# Designing a nanobody against an archaeal UPF0179 protein

How does a binder grip a surface where greasy side chains lie among charges of both signs? This site on UPF0179 protein DRN89_00065, from Archaea, is mostly strands and loops, mixing isoleucines and valines with lysines, arginines and acids. Covering the nonpolar patches risks burying a charge without a partner.

Target: MSEKKITTFVGEAQAIEGLTFVFVGKTTECDECKLKPVCIDNLEKGRVYRVVSVKDKVHSCPIHKDHVRLVEVEIAPIDVLIDPNLAYEGAIITFTPLLCHEERCKYYRYCHPPGLNPGEKCRIIKVKKKVQCPIDGVLMKATVIPQL

Starting nanobody: QVQLQESGGGLVQAGGSLTLSCAVSGLTSYIDAYGWFRQAPGKEREFVAAIKVGNGDTYYTDSVKGRFTISRDNAKNTVFLQMNSLKPEDTAVYYCAAEIAAFGPPPDELDDFDYWGQGTQVTVSS

Predicted complex (target, then binder):
């Protein structure tokens, strides 16, 4: 079962199969661009995407130095920390991380992951390992994919 | 699911070379990185080398730098480990592994990897 493929344009540096990126949204120059429906409007700001195929078609872009290239992307899986009691592969859960502001914690990025906001649903793809959080006790590191 | 199958192991004299291959099948579009690990008798499985799919960045444990090279063939869904200047201490079962999570740290820990092969034996004689 494959994820939904989305056709979009990316800069040449990102037009590499397997490359991941966070979609940061548009600039004001994009509002008048004829490619906006395929380049901007089909992606969600803040979501992590992976390039799954690179196409031959290119187009000029006022933002990118050279040009943009047509690709297909999918929403990328990401690692997060979750409640071990919810950690079952295949399950759909609501992402409810601790609100911890310790940026030097080695687990910080798994509580504040790119591409998934607190309150959003996600599907657990792999359960990895338990980790000890000094504040919240035992948590489970798992790979999830946002559920749209 | 992702399936990984190693091949190319065997017996080789010290100073010799071997190329390990890892055939990858299944949902390969999710894969962010591939790695090679090894386990000598009586020891824990340890990191050898890894390659990021997107940018091609490679990582090596210190004991193999300059001697081992990890690479991929995108068209064949195959990962390689070229091992040169082999030493008896390189004797181990070598495992291919894959990691699916995006934006992971440098992939040098066992628990960063989601899928594993069955392993192939490499024996380096004196």
């Amino acid at each position: 079962m494959s994820e939904k493929k989305i056709t979009t344009f990316v800069g040449e540096a990102q037009a590499i199969e397997g490359l991941t990126f966070v979609f940061v949204g548009k600039t004001t120059e994009c509002d008048e661009c004829k490619l906006k429906p395929v380049c901007i409007d089909n992606l969600e700001k803040g979501r992590v995407y992976r390039v799954v195929s690179v196409k031959d078609k290119v187009h000029s872009c006022p933002i990118h130095k050279d040009h943009v290239r047509l690709v297909e992307v999918e929403i990328a899986p990401i690692d997060v920390l979750i409640d071990p009691n919810l950690a079952y592969e295949g399950a759909i859960i609501t992402f409810t991380p601790l609100l911890c502001h310790e940026e030097r914690c080695k687990y910080y990025r798994y509580c504040h992951p790119p591409g998934l906001n607190p309150g959003e649903k996600c599907r657990i793809i792999k359960v990895k390992k338990k980790v000890q959080c000094p504040i919240d006790g035992v948590l489970m590191k798992a790979t999830v994919i946002p559920q749209l | 699911q992702v399936q990984l199958q190693e091949s190319g192991g065997g017996l080789v004299q010290a100073g010799g070379s071997l190329t390990l291959s890892c055939a990858v099948s299944g949902l390969t579009s999710y894969i962010d990185a591939y790695g090679w690990f090894r386990q000598a008798p009586g020891k824990e499985r340890e990191f050898v080398a890894a390659i990021k799919v997107g940018n091609g960045d490679t990582y090596y444990t210190d004991s193999v730098k300059g001697r081992f090279t990890i690479s991929r063939d995108n068209a064949k869904n195959t990962v390689f480990l070229q091992m040169n200047s082999l030493k008896p201490e390189d004797t181990a079962v070598y495992y291919c592994a894959a990691e699916i999570a995006a934006f992971g740290p440098p992939p040098d820990e066992l628990d960063d990897f989601d899928y594993w092969g069955q392993g192939t034996q490499v024996t380096v004689s004196s």

All complexes here are modeled, and all binding outcomes are predicted from them, not measured. Numbering is sequential along each chain. Every swap is in the binder, and each mutant is compared with its parent, the best design so far.

## Y30V and P105Y

In CDR1, Y30 hydrogen-bonds to target E3 and R50 and rests against P77 and I145. In CDR3, P105 grazes target R109 and Y110. Which direction does binding move?

Prediction: Steeply downward, so the parent stays. No reliable complex emerges. Valine may be too short to replace tyrosine's contacts, though P105Y could also be responsible.

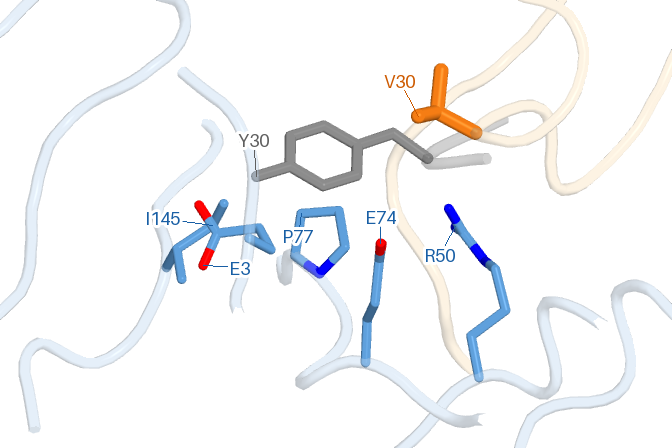
Y30V near target E3, R50 and P77, with the old side chain gray, the new one orange and target residues blue. In every panel, a dashed line is a polar contact in that particular model; the text follows the consensus of the predictions, so the two can differ.

## I31E and I100Y

I31 in CDR1 brushes target R50, while I100 in CDR3 lies against target I125 and T143. Tighter or looser binding?

Prediction: Much looser, and neither swap is kept. The model finds no convincing pose, and the old contacts do not reveal why.

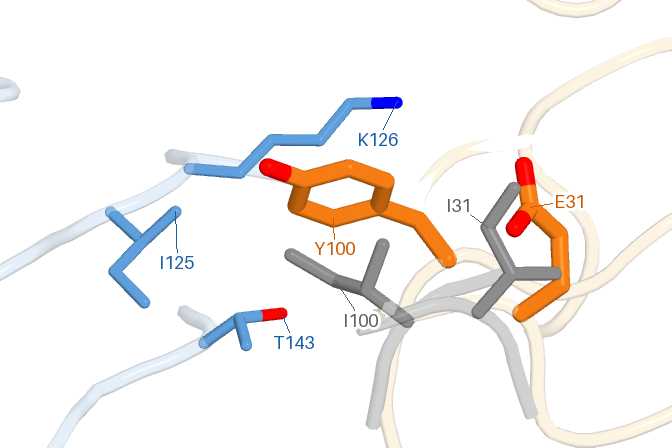
I100Y and I31E, with target I125, K126 and T143.

## D111K and D112E

These CDR3 aspartates form salt bridges, D111 with target K129 and D112 with target K141. Does the mutant retain, exceed or fall short of the parent's binding?

Prediction: It retains it, and the parent stays. Neither new residue holds a steady contact, so these bridges appear dispensable, perhaps because water competes for the charges.

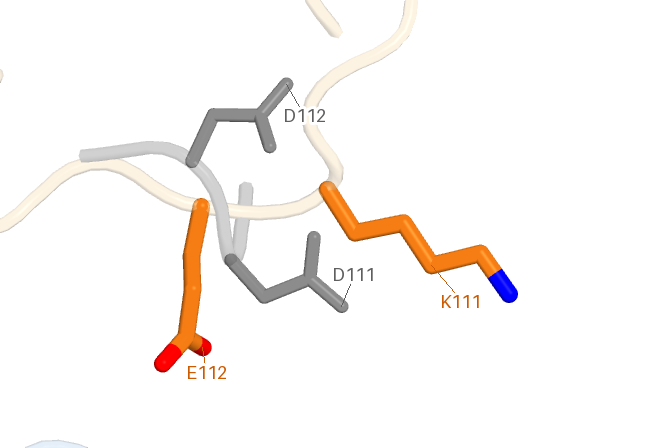
D111K and D112E, with the old binder laid onto the new pose and no target residue near enough to draw.

## D32R and E99D

D32 in CDR1 pairs with target R50, and E99 in CDR3 sits near the like-charged target D79. Is this mutant going to bind worse?

Prediction: Yes, worse, so it is dropped. Its placement is uncertain. Arginine plausibly turns attraction to target R50 into repulsion, while D99 keeps the negative charge.

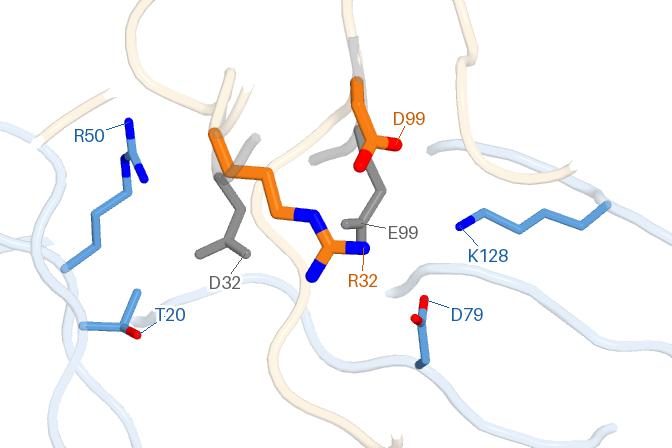
D32R and E99D, with target T20, R50 and D79.

## V53S and A101P

V53 in CDR2 touches target G18, and A101 in CDR3 nestles against target I78 and D79. Is this mutant a gain or a loss, in your view?

Prediction: Seemingly a heavy loss, and the parent stays. No dependable pose appears. Serine gives up nonpolar surface, and proline may distort a closely fitted backbone; either could matter.

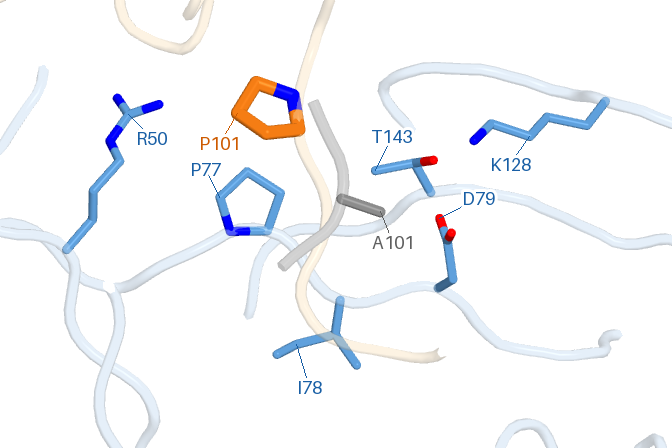
A101P beside target P77, I78 and D79.

## F103V and G104R

In CDR3, F103 covers target T20, F21, V22 and V48, and its backbone hydrogen-bonds to target R109, which G104 just reaches. Which way does binding move?

Prediction: Downward, so both swaps are discarded. The docking is uncertain. Valine probably covers less of the nonpolar patch, and the added arginine may repel target R109.

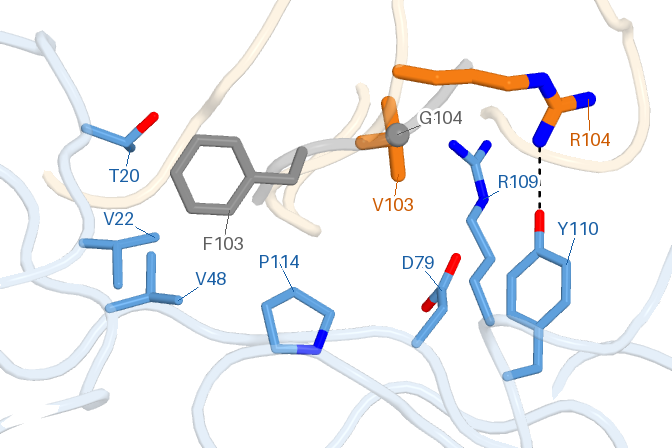
F103V and G104R, with target T20, V22, V48 and R109.

## T28S and I31P

In CDR1, T28 has no lasting target contact, and I31 only skims target R50. Tighter or looser?

Prediction: Tighter, and this mutant becomes the parent. S28 touches target M1 and hydrogen-bonds to its backbone, while P31 still skims R50. Binder Y30 trades target P77 for E17 and G18. Proline may steady the loop, but neither swap is tested alone.

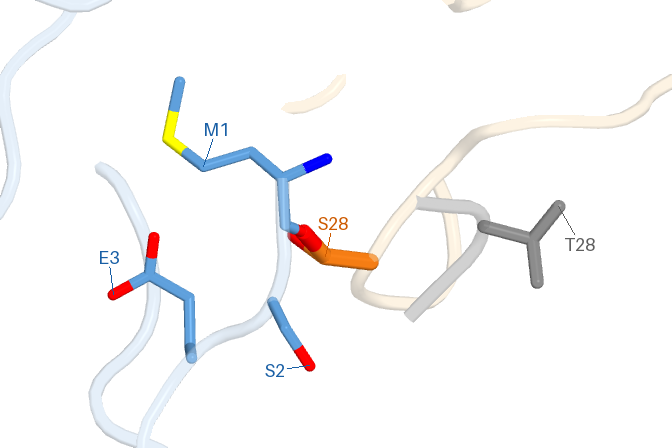
T28S near target M1, S2 and E3, with the old binder laid onto the new pose.

## D111G and D114R

D111 pairs with target K129. D114, also in CDR3, contacts target K126 and forms a salt bridge with K128. Determine whether the mutant retains, exceeds or falls short of the parent's binding.

Prediction: It falls far short and is dropped, with no trustworthy pose. Since position 111 has already tolerated lysine, the likelier culprit is arginine 114 facing the target's lysines.

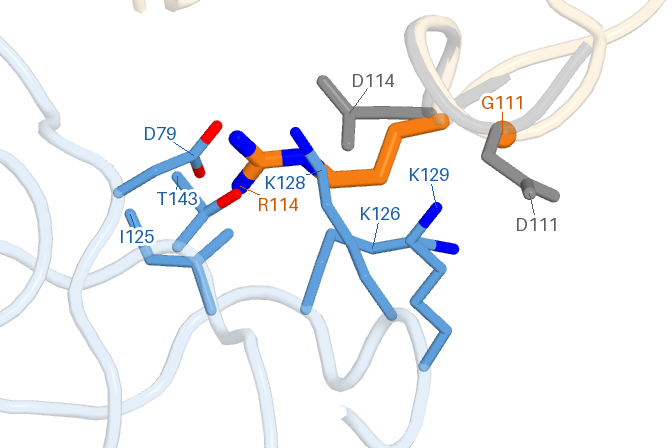
D114R and D111G near target K126, K128 and K129, with the mutant laid onto the parent's pose.

## N55G and E99P

N55 in CDR2 makes no steady target contact, and E99 remains close to target D79. Will this mutant bind worse?

Prediction: No, better, and both swaps carry forward. Neither new residue holds a contact. Binder D32 gains a hydrogen bond to target T20 and V53 reaches target I16, while S28 and Y30 lose some contacts. Removing the acid may relieve repulsion, though loop shape could also contribute.

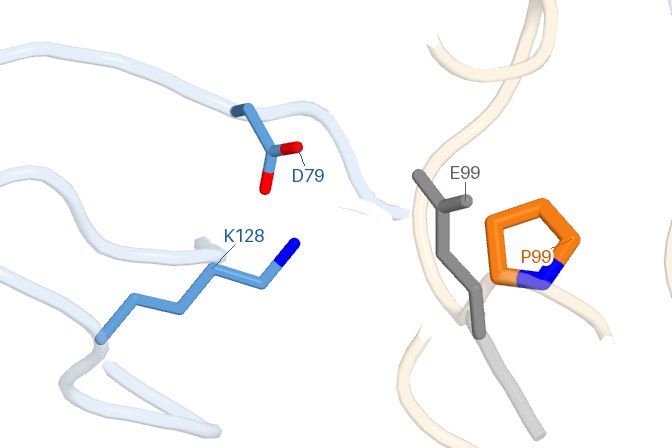
E99P, with target D79 and K128.

## G54K and A101L

G54 in CDR2 lightly touches target I16 and L19, and A101 sits against target I78 and D79. Would you call this a gain or a loss?

Prediction: Seemingly a large loss, so the parent stays. No credible complex forms in the model. Both swaps add bulk where there may be little room.

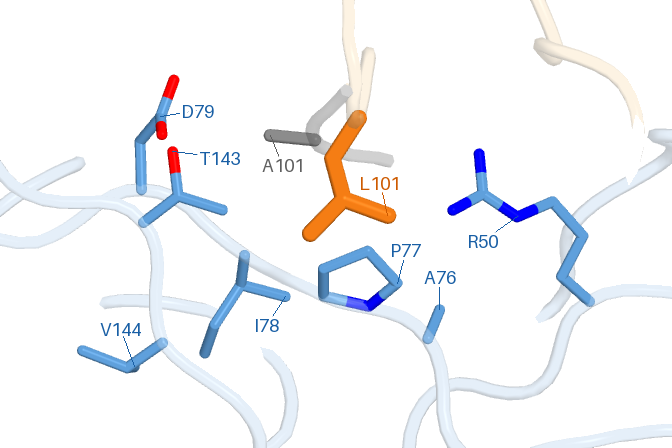
A101L near target P77, I78 and D79, with the mutant laid onto the parent's pose.

## D32L and I100S

D32 now hydrogen-bonds to target T20. I100 lies against target P77, K126 and T143, its backbone bonding to R50. Which direction does binding take?

Prediction: Sharply downward, and neither swap is kept. L32 has no steady partner, and S100 only grazes the residues isoleucine covered. Losing both polar bonds and nonpolar packing probably outweighs binder Y30's new contacts with target E17 and G18.

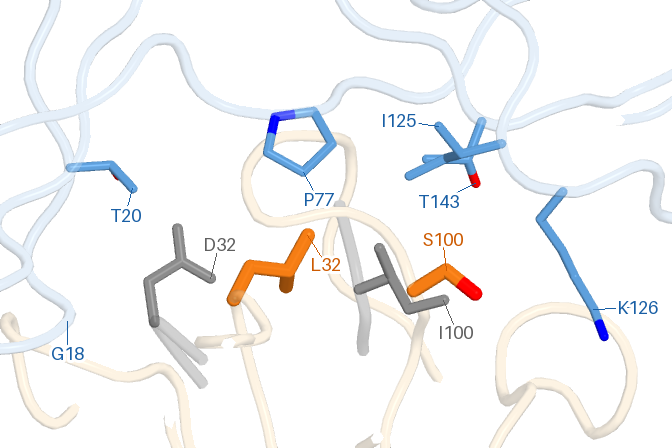
I100S and D32L, with target T20, P77, K126 and T143.

## V53H and D114E

V53 rests on target I16 and L19, while D114 forms salt bridges with both target K126 and K128. Tighter or looser binding?

Prediction: Looser, so the parent stays. H53 moves to target G18 and hydrogen-bonds to the E17 backbone. E114 keeps only the K128 bridge and approaches target D79. Lost nonpolar contact or a misplaced charge could explain the decline.

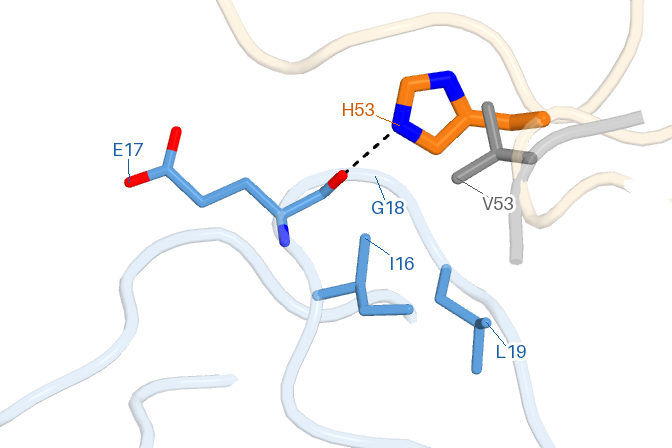
H53 replacing V53 beside target I16, E17, G18 and L19.

## A102L and D114E

A102 in CDR3 touches target T20 and shares a backbone-to-backbone hydrogen bond with target P77. D114 bridges target K126 and K128. Does the mutant retain, exceed or fall short of the parent's binding?

Prediction: It falls short and is set aside. L102 loses both contacts and merely brushes target D79 and R109, suggesting that its bulk displaces the loop. E114 again bridges just one lysine, this time target K126.

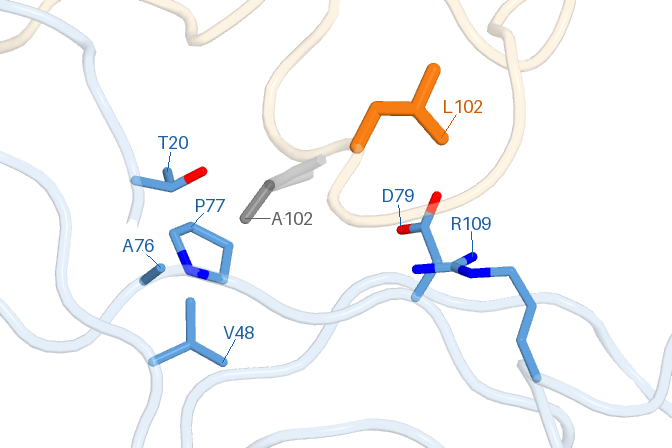
A102L, with target T20, P77, D79 and R109.

## A101T and D114N

A101 fits against target I78 and D79, and D114 pairs with target K126 and K128. Is binding going to be worse?

Prediction: Yes, far worse, and the parent stays. The pose is unresolved. Branched threonine may crowd its neighbors, and neutral asparagine cannot form salt bridges.

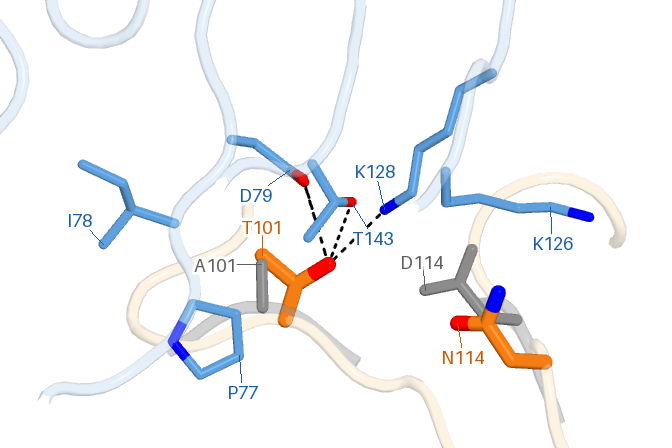
A101T and D114N, with target I78, D79, K126 and K128.

## S29E and I100Y

S29 in CDR1 hydrogen-bonds to target E74. I100 contacts target P77, K126 and T143, with a backbone bond to R50. A gain or a loss, in your view?

Prediction: Seemingly a gain, and both swaps are kept. E29 has no steady contact. Y100 keeps the R50 bond and covers target P77, I125 and T143. Binder Y30 gains hydrogen bonds to target R50 and V52, while F103 leaves target V22 and V48.

The aromatic ring may suit this patch. The earlier loss with I100Y could then reflect its companion I31E or the different parent.

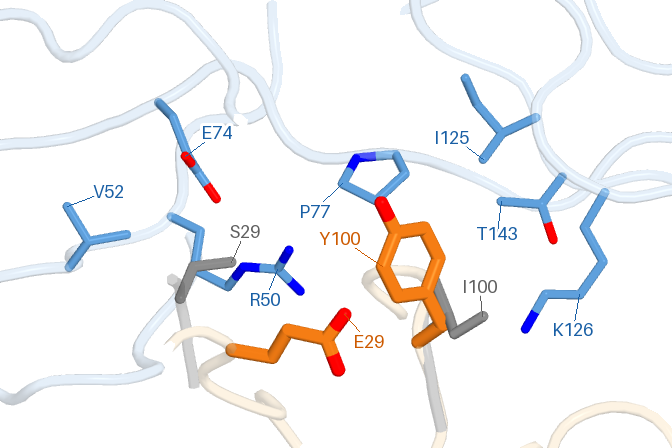
I100Y and S29E, with target E74, P77, I125 and T143.

## The resulting design

The best design carries T28S, S29E, I31P, N55G, E99P and I100Y. It is predicted to bind far better than the starting nanobody, with a confidently modeled interface.

Final nanobody: QVQLQESGGGLVQAGGSLTLSCAVSGLSEYPDAYGWFRQAPGKEREFVAAIKVGGGDTYYTDSVKGRFTISRDNAKNTVFLQMNSLKPEDTAVYYCAAPYAAFGPPPDELDDFDYWGQGTQVTVSS

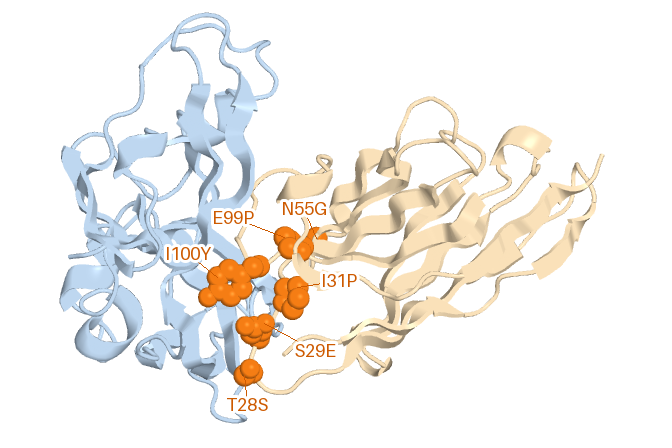
The final complex, with the target pale blue, the binder pale orange and changed side chains as orange spheres.

## What this target wants

Because the swaps come in pairs, single-position lessons are inferences. The predictions favor a large side chain at binder position 100 over target P77, I125 and T143, followed by small alanines at 101 and 102 against target I78, T20 and P77. They also favor keeping binder Y30 by target E17 and V52, F103 by target R109, and a compact nonpolar residue at 53 by target G18 and L19.

Among charges, the predictions favor aspartate at binder 114, where it reaches target K126 and K128, and at 32, beside target T20. The acids at binder 111 and 112 seem to matter less. They argue against an acid at binder 99 near target D79, a positive charge at 32 or 114, serine at 100, and anything larger than alanine at 101 or 102.